User: What are the target and starting sequences?

Expert: The target is bacterial large ribosomal subunit protein uL23: MSKHPILIRPLVTEKLSQQMDEGRYAFIVAKDANKIEIRKAVEAMYPGVRVQKVRTMIMPGKRRRQFSRRGVAEGRTGSYKKAIVTLTPDSPRIDFFENV

The starting design is a 92-residue helical minibinder: SELLEELRRYLRRFLRMLEEELRRVPEGDEDLRRFYEEAIEVVRETIEDPQEYVQILFHVIYGLKNIEGLPEDFQRFLRELKRFLRRYKRSQ

The two are predicted to dock like this:
């Protein structure tokens, strides 16, 4: 039993919809998740799919300005880990809109 | 093919520009450093196997849009690269 959720949410955008027709899906995942954990979580969540490949990428957050007594401080907020999951060709399509 | 060689020329330039930006990442910005390291890996993989990885490049380009202060020539290059990648994808 997982102590923390691995799959936080799917990423569904117009650009990513084109990739879903080719068996590629994107998710926001726990920052500490590894590729093995992500594969297992996807296969558990969507029965019948088999994961061929997982790629992860840390996406930089937006630049944020903060005011302080010594001037403007700059930093980043909202960095996240993205997983790009390629399913095997015989896997069923994942339909994120079915459960809205 | 001619499109494939053009792709690789764009990708070799992309790689150099990403490597320059990685060197400029401030100490302590671990997430930005990891992003550039991972982006460089994607570009190298795409040079070796364009069919497998060219779609992944759009995720790299999207991440770069969140980064302020990129050199003007890099921003212009990204626009040109994005237009070329769309043309390349249509030919596949």
């Amino acid at each position: 039993m997982s102590k923390h959720p691995i799959l936080i949410r799917p990423l569904v955008t117009e650009k990513l919809s084109q990739q879903m027709d080719e068996g590629r899906y994107a998710f926001i995942v726990a920052k500490d998740a590894n590729k093995i954990e992500i594969r297992k979580a996807v296969e558990a969540m969507y029965p019948g799919v088999r994961v061929q490949k997982v790629r992860t990428m840390i996406m930089p957050g937006k630049r944020r300005r903060q005011f302080s007594r010594r001037g403007v401080a700059e930093g980043r907020t909202g960095s996240y880990k993205k997983a790009i999951v390629t399913l095997t060709p015989d896997s069923p399509r994942i339909d994120f809109f079915e459960n809205v | 093919s001619e499109l494939l060689e053009e792709l690789r020329r764009y990708l070799r330039r992309f790689l150099r520009m990403l490597e320059e930006e990685l060197r400029r990442v401030p100490e302590g910005d671990e997430d930005l450093r990891r992003f550039y390291e991972e982006a460089i890996e994607v570009v190298r993989e795409t040079i070796e196997d364009p069919q497998e990885y060219v779609q992944i490049l759009f995720h790299v380009i999207y991440g770069l849009k969140n980064i302020e202060g990129l050199p003007e020539d890099f921003q212009r290059f990204l626009r040109e690269l994005k237009r070329f990648l769309r043309r390349y994808k249509r030919s596949q």

User: Where does it sit?

Expert: The binder's second and third helices lie across the target's strands and nearby loops. The site combines the target's greasy Met57, Ile58, Pro60 and Ile84 with its basic Arg24, Lys31, Arg55, Arg76 and Lys82. All structures and binding outcomes here come from modeled complexes, not measurements.

User: Does Phe35 to Leu strengthen the binder's hold?

Expert: No, predicted binding gets much weaker. Phe35, in the second helix, rests against the target's Pro60, and with Leu the binder has no reliable placement. An aromatic face probably covers proline better than a smaller, branched side chain does.

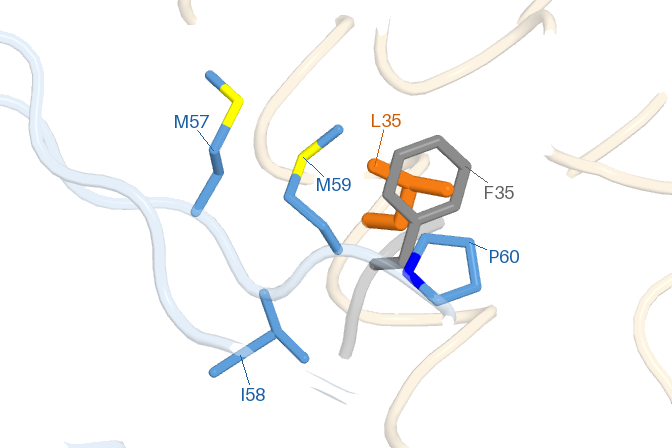
Phe35 to Leu near the target's Ile58 and Pro60, with the old side chain gray, the new one orange and target residues blue. Throughout, dashed lines are the polar contacts of just the one model drawn; the text goes by what most predictions agree on, which may be fewer bonds.

User: What happens to affinity with His59 to Phe and Ile67 to Gly?

Expert: Predicted affinity falls sharply. His59, in the third helix, hydrogen-bonds to the target's Gln19 and Lys82, while loop residue Ile67 touches its Pro60. The variant's docking is uncertain. Phe cannot make those bonds and Gly has no side chain, so either could be responsible.

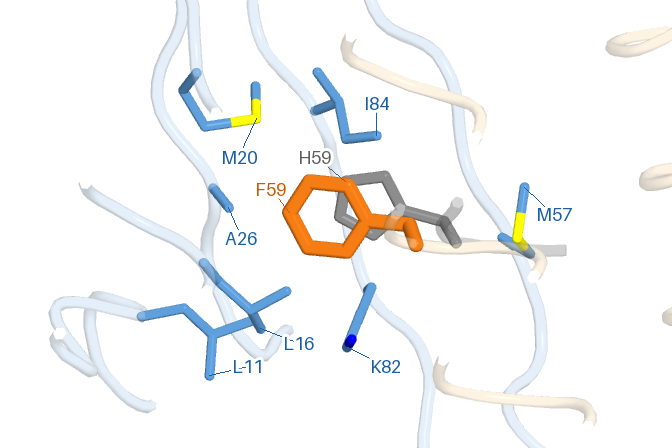
His59 to Phe near the target's Met57, Lys82 and Ile84.

User: Is Gly63 to Leu a downgrade?

Expert: Yes, a large predicted downgrade. Gly63, in the third helix, only grazes the target's Met59 and Pro60. Leu leaves no convincing complex, perhaps because there is no room for a side chain.

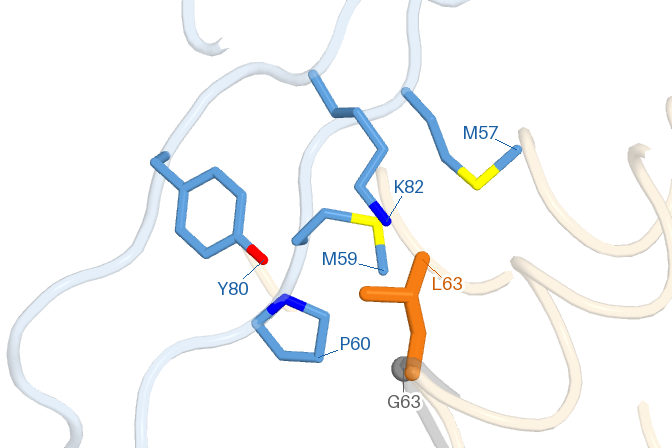
Gly63 to Leu, overlaid on the earlier pose beside the target's Met59 and Pro60.

User: Does binding survive Tyr62 to His with Lys65 to Gln?

Expert: Yes, and it is predicted to improve, making this the best design so far. In the third helix, Tyr62 skims the target's Met59, Tyr80 and Lys82, whereas His settles against its Leu16. Lys65 sits near the target's Lys15, and neutral Gln makes no lasting contact. Better packing or less repulsion may outweigh losses elsewhere, including binder Glu68's salt bridge to the target's Arg63.

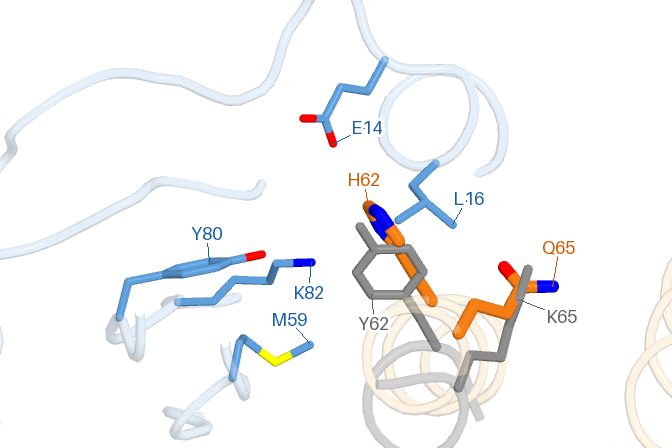
Tyr62 to His and Lys65 to Gln, with the target's Leu16, Met59 and Tyr80.

User: Is Glu52 to Phe a gain-of-affinity substitution?

Expert: No, it greatly reduces predicted affinity. Glu52, in the third helix, forms salt bridges with the target's Arg24 and Lys53. Without them the binder docks differently, with Phe against the target's Val12.

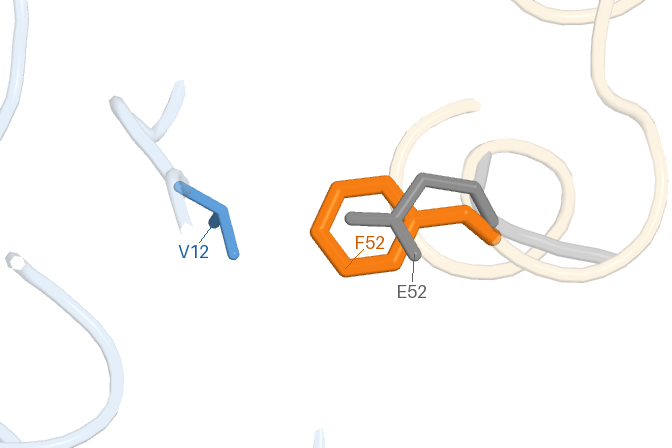
Glu52 to Phe near the target's Val12, with the old binder overlaid on the new pose.

User: Do Glu38 to Asp, Glu52 to Phe and Ile67 to Val together strengthen the hold?

Expert: Yes, they strengthen predicted binding, and all are carried forward. Asp38, in the second helix, keeps Glu's hydrogen bond to the target's Ile58 backbone and adds packing on its Met57. Phe52 retains the backbone bond to the target's Arg24 and lies against its Arg24, Lys53 and Thr86. Val67 only brushes the target's Pro60 and Arg76, while binder Glu41 gains a salt bridge to its Arg55. Phe52 evidently depends on context, and no single substitution can take the credit.

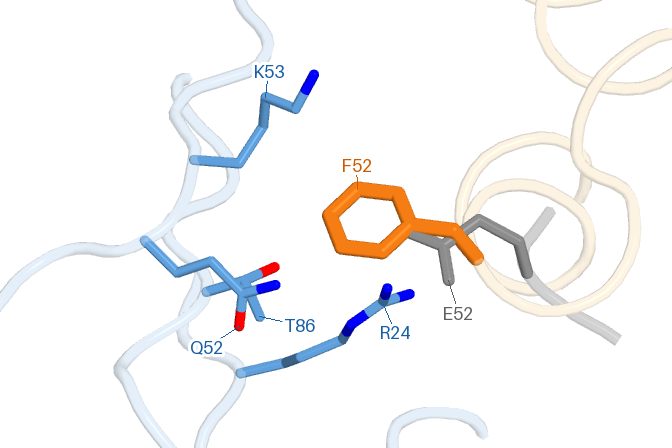
Glu52 to Phe among the target's Arg24, Lys53 and Thr86.

User: What happens to affinity with Arg86 to Ser?

Expert: Predicted affinity rises, so this becomes the best design so far. Arg86, in the fourth helix, hardly reaches the target's Gln19, and Ser makes no stable contact. Contacts don't explain the gain, though shedding positive charge near the target's Lys15 may help.

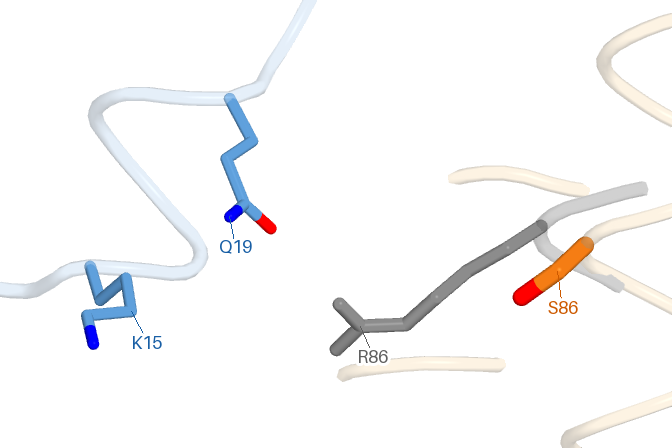
Arg86 to Ser near the target's Lys15 and Gln19.

User: Is Arg34 to Trp a downgrade?

Expert: Yes, a steep predicted downgrade, with no dependable docking. Although near the target's like-charged Lys81, Arg34 in the second helix bonds to its Lys31 backbone and leans on its Ile58. Rigid, bulky Trp probably cannot do both.

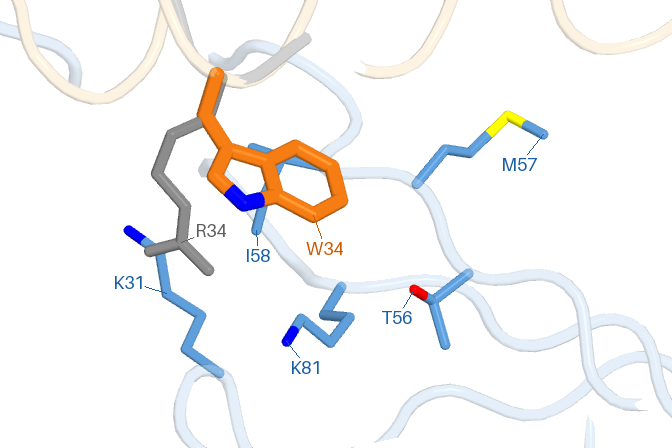
Arg34 to Trp, overlaid on the earlier pose near the target's Lys31, Ile58 and Lys81.

User: Does binding survive Asp29 to Asn, Phe52 to Asp and Gly63 to Met?

Expert: No, predicted binding weakens greatly, and the placement is unresolved. Asn removes the charge that pairs loop residue Asp29 with the target's Arg76. Asp52 lacks the ring that covers its Lys53 and Thr86, and Met63 may crowd its Met59 and Pro60. These effects cannot be separated.

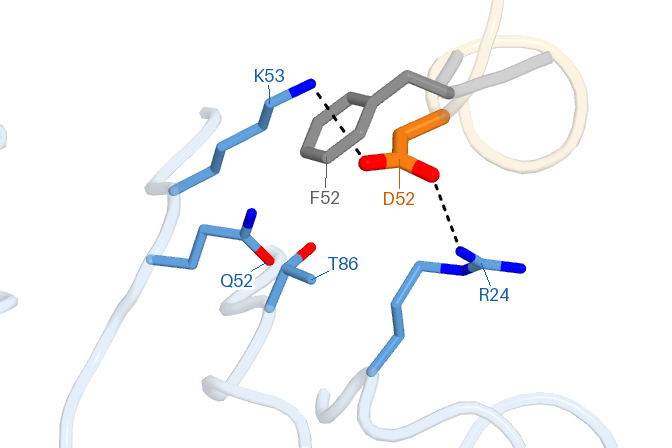
Phe52 to Asp near the target's Arg24, Lys53 and Thr86.

User: Do Asp38 to Glu, His59 to Phe and Lys89 to Tyr bring a gain in affinity?

Expert: No, they sharply reduce predicted affinity, leaving no trustworthy pose. Glu lengthens a side chain fitted against the target's Met57 and Ile58, and Phe forfeits His59's hydrogen bond to its Lys82. Lys89, in the fourth helix, scarcely meets the target's Gln19. His59 to Phe is again a suspect, but is not isolated.

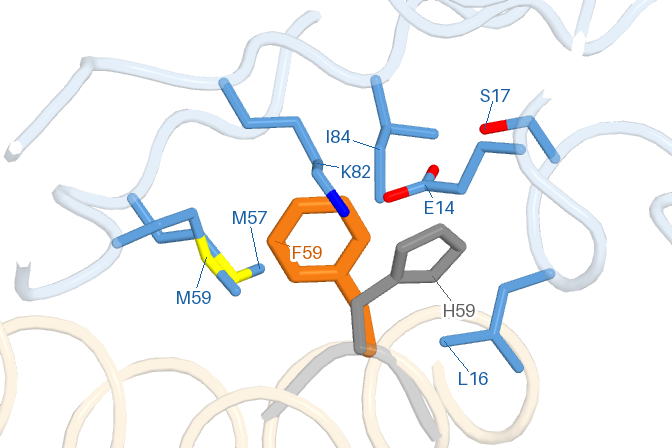
His59 to Phe, overlaid on the earlier pose among the target's Leu16, Met57, Lys82 and Ile84.

User: Do Asp31 to Ala and Leu32 to Tyr strengthen the hold?

Expert: No, predicted binding gets much weaker, with no clear docking. In the second helix, Asp31 forms a salt bridge with the target's Lys31 and a hydrogen bond with its Ser79. Ala can make neither, and Tyr may fit poorly where Leu32 meets the target's Arg76.

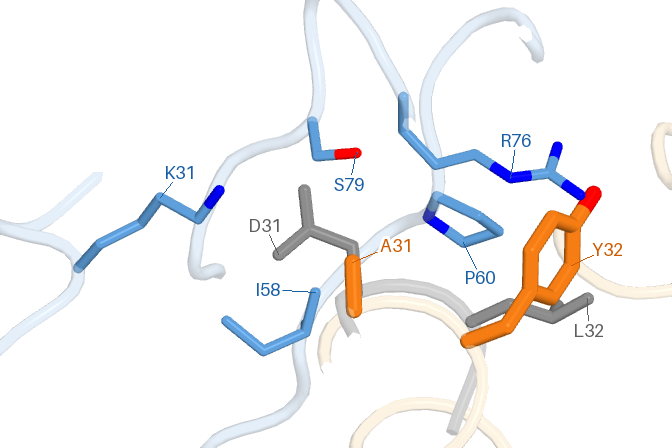
Asp31 to Ala and Leu32 to Tyr, overlaid on the earlier pose near the target's Lys31, Arg76 and Ser79.

User: What happens with Asp31 to Glu?

Expert: Predicted affinity falls steeply. Glu keeps the bonds to the target's Lys31 and Ser79 but stops packing on the latter, and binder Arg34 loses its backbone partner. These changes look modest for such a drop, though extra length may disturb the fit.

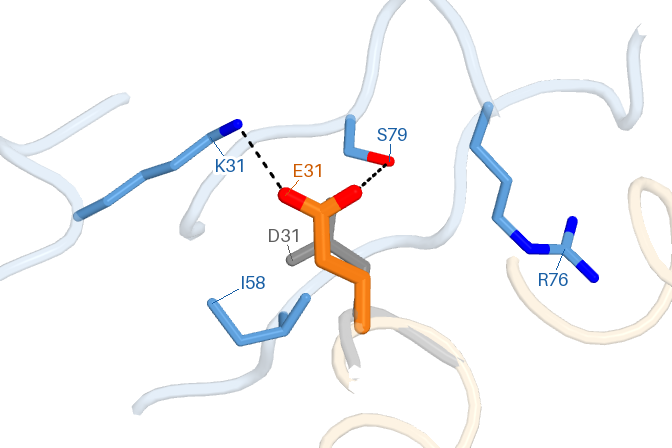
Asp31 to Glu near the target's Lys31, Ile58 and Ser79.

User: Is combining Asp31 to Ile, Phe52 to Ala and His59 to Trp a downgrade?

Expert: Yes, a large predicted downgrade. Ile31 trades polar bonds for packing on the target's Ile58, Pro60 and Arg76, and Ala52 just grazes its Arg24. Trp59 reaches the target's Ala26 and Ala83 but loses the bond to its Lys82, while binder Gln55 lets go of its Asp21. The new greasy contacts apparently cannot repay these losses.

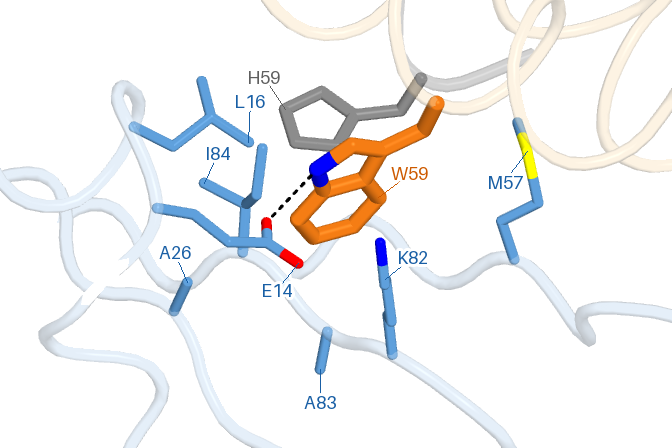
His59 to Trp among the target's Ala26, Met57, Lys82 and Ala83.

User: Does binding survive Gly63 to Ala?

Expert: No, predicted binding weakens drastically, and docking becomes unreliable. As with Leu, the likely cause is crowding against the target's Met59 and Pro60, where even a methyl group seems too much.

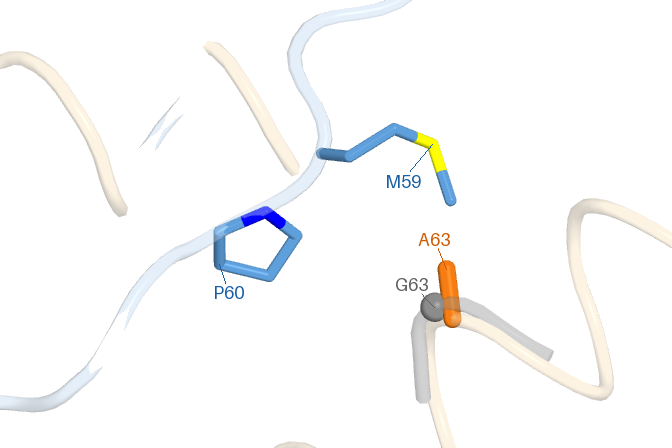
Gly63 to Ala, overlaid on the earlier pose beside the target's Met59 and Pro60.

User: Is Asp38 to Gln a gain-of-affinity substitution?

Expert: No, it reduces predicted affinity. Gln preserves the contacts with the target's Met57 and Ile58, but binder Arg34 loses its bond to the target's Lys31 backbone. A short acid may hold this region together better.

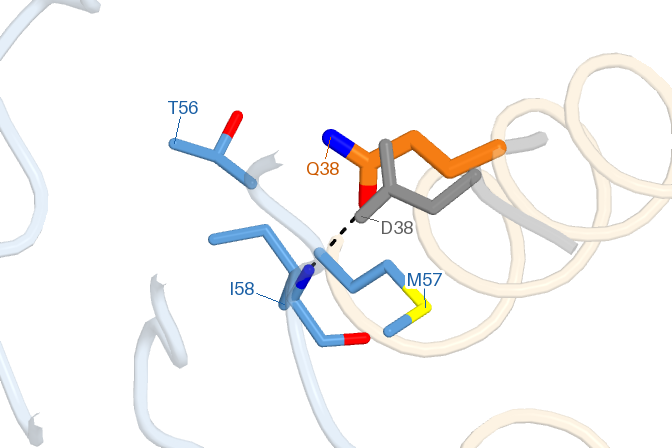
Asp38 to Gln beside the target's Met57 and Ile58.

User: Does Asp31 to Leu strengthen the hold?

Expert: No, predicted binding gets far weaker. Leu abandons the target's Lys31, Ile58 and Ser79 for its Arg76, and the binder shifts. With the Glu result, this suggests that both charge and length matter here.

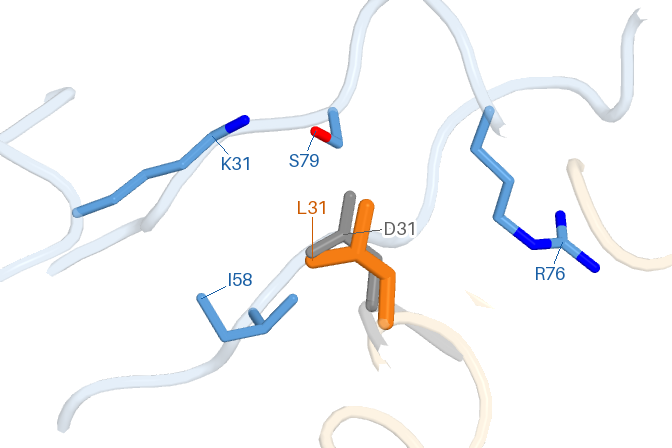
Asp31 to Leu near the target's Lys31, Arg76 and Ser79.

User: What happens with Phe58 to Ile?

Expert: Predicted affinity falls. Phe58, in the third helix, lightly touches the target's Leu16, whereas Ile packs against its Lys15. Binder Gln55 and Arg34 lose hydrogen bonds to the target's backbone, so despite new contacts elsewhere, the ring may help position the binder.

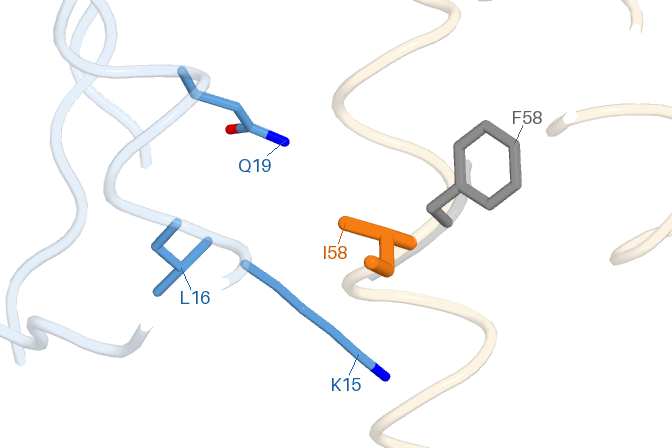
Phe58 to Ile near the target's Lys15, Leu16 and Gln19.

User: Which design is best overall?

Expert: The one carrying Glu38 to Asp, Glu52 to Phe, Tyr62 to His, Lys65 to Gln, Ile67 to Val and Arg86 to Ser. It has a confidently modeled interface and is predicted to bind far better than the start: SELLEELRRYLRRFLRMLEEELRRVPEGDEDLRRFYEDAIEVVRETIEDPQFYVQILFHVIHGLQNVEGLPEDFQRFLRELKRFLSRYKRSQ

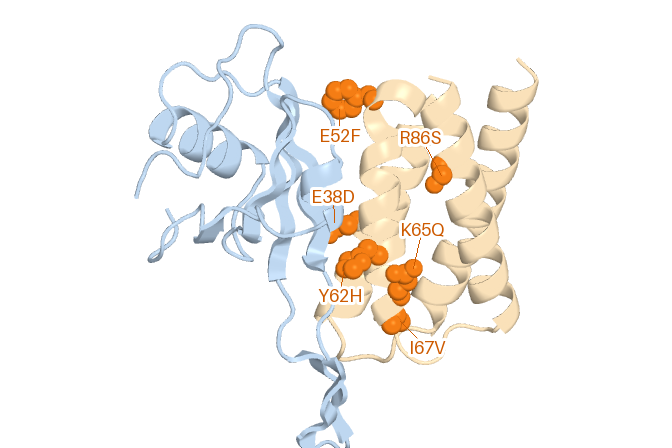
The final complex, with the target pale blue, the binder pale orange and substituted side chains as orange spheres.

User: What does this target want from a binder?

Expert: The predictions favor acids facing its basic residues: Asp31 at the target's Lys31, Asp29 and Glu68 at its Arg76, and Glu41 and Glu45 at its Arg55. They favor close packing along the target's Met57 to Pro60, with aromatic Phe35, short Asp38, flexible Arg34 and no side chain at binder position 63.

On the third helix, the favored design has His59 packing and hydrogen-bonding at the target's Lys82, His62 and Phe58 by its Leu16, and polar Gln55 at its Asp21. Phe52 suits the target's Lys53 and Thr86, but only alongside its companion substitutions.

The predictions argue against lengthening or neutralizing Asp31, filling position 63 or trading hydrogen bonds for bulk, and tentatively against positive charge near the target's Lys15.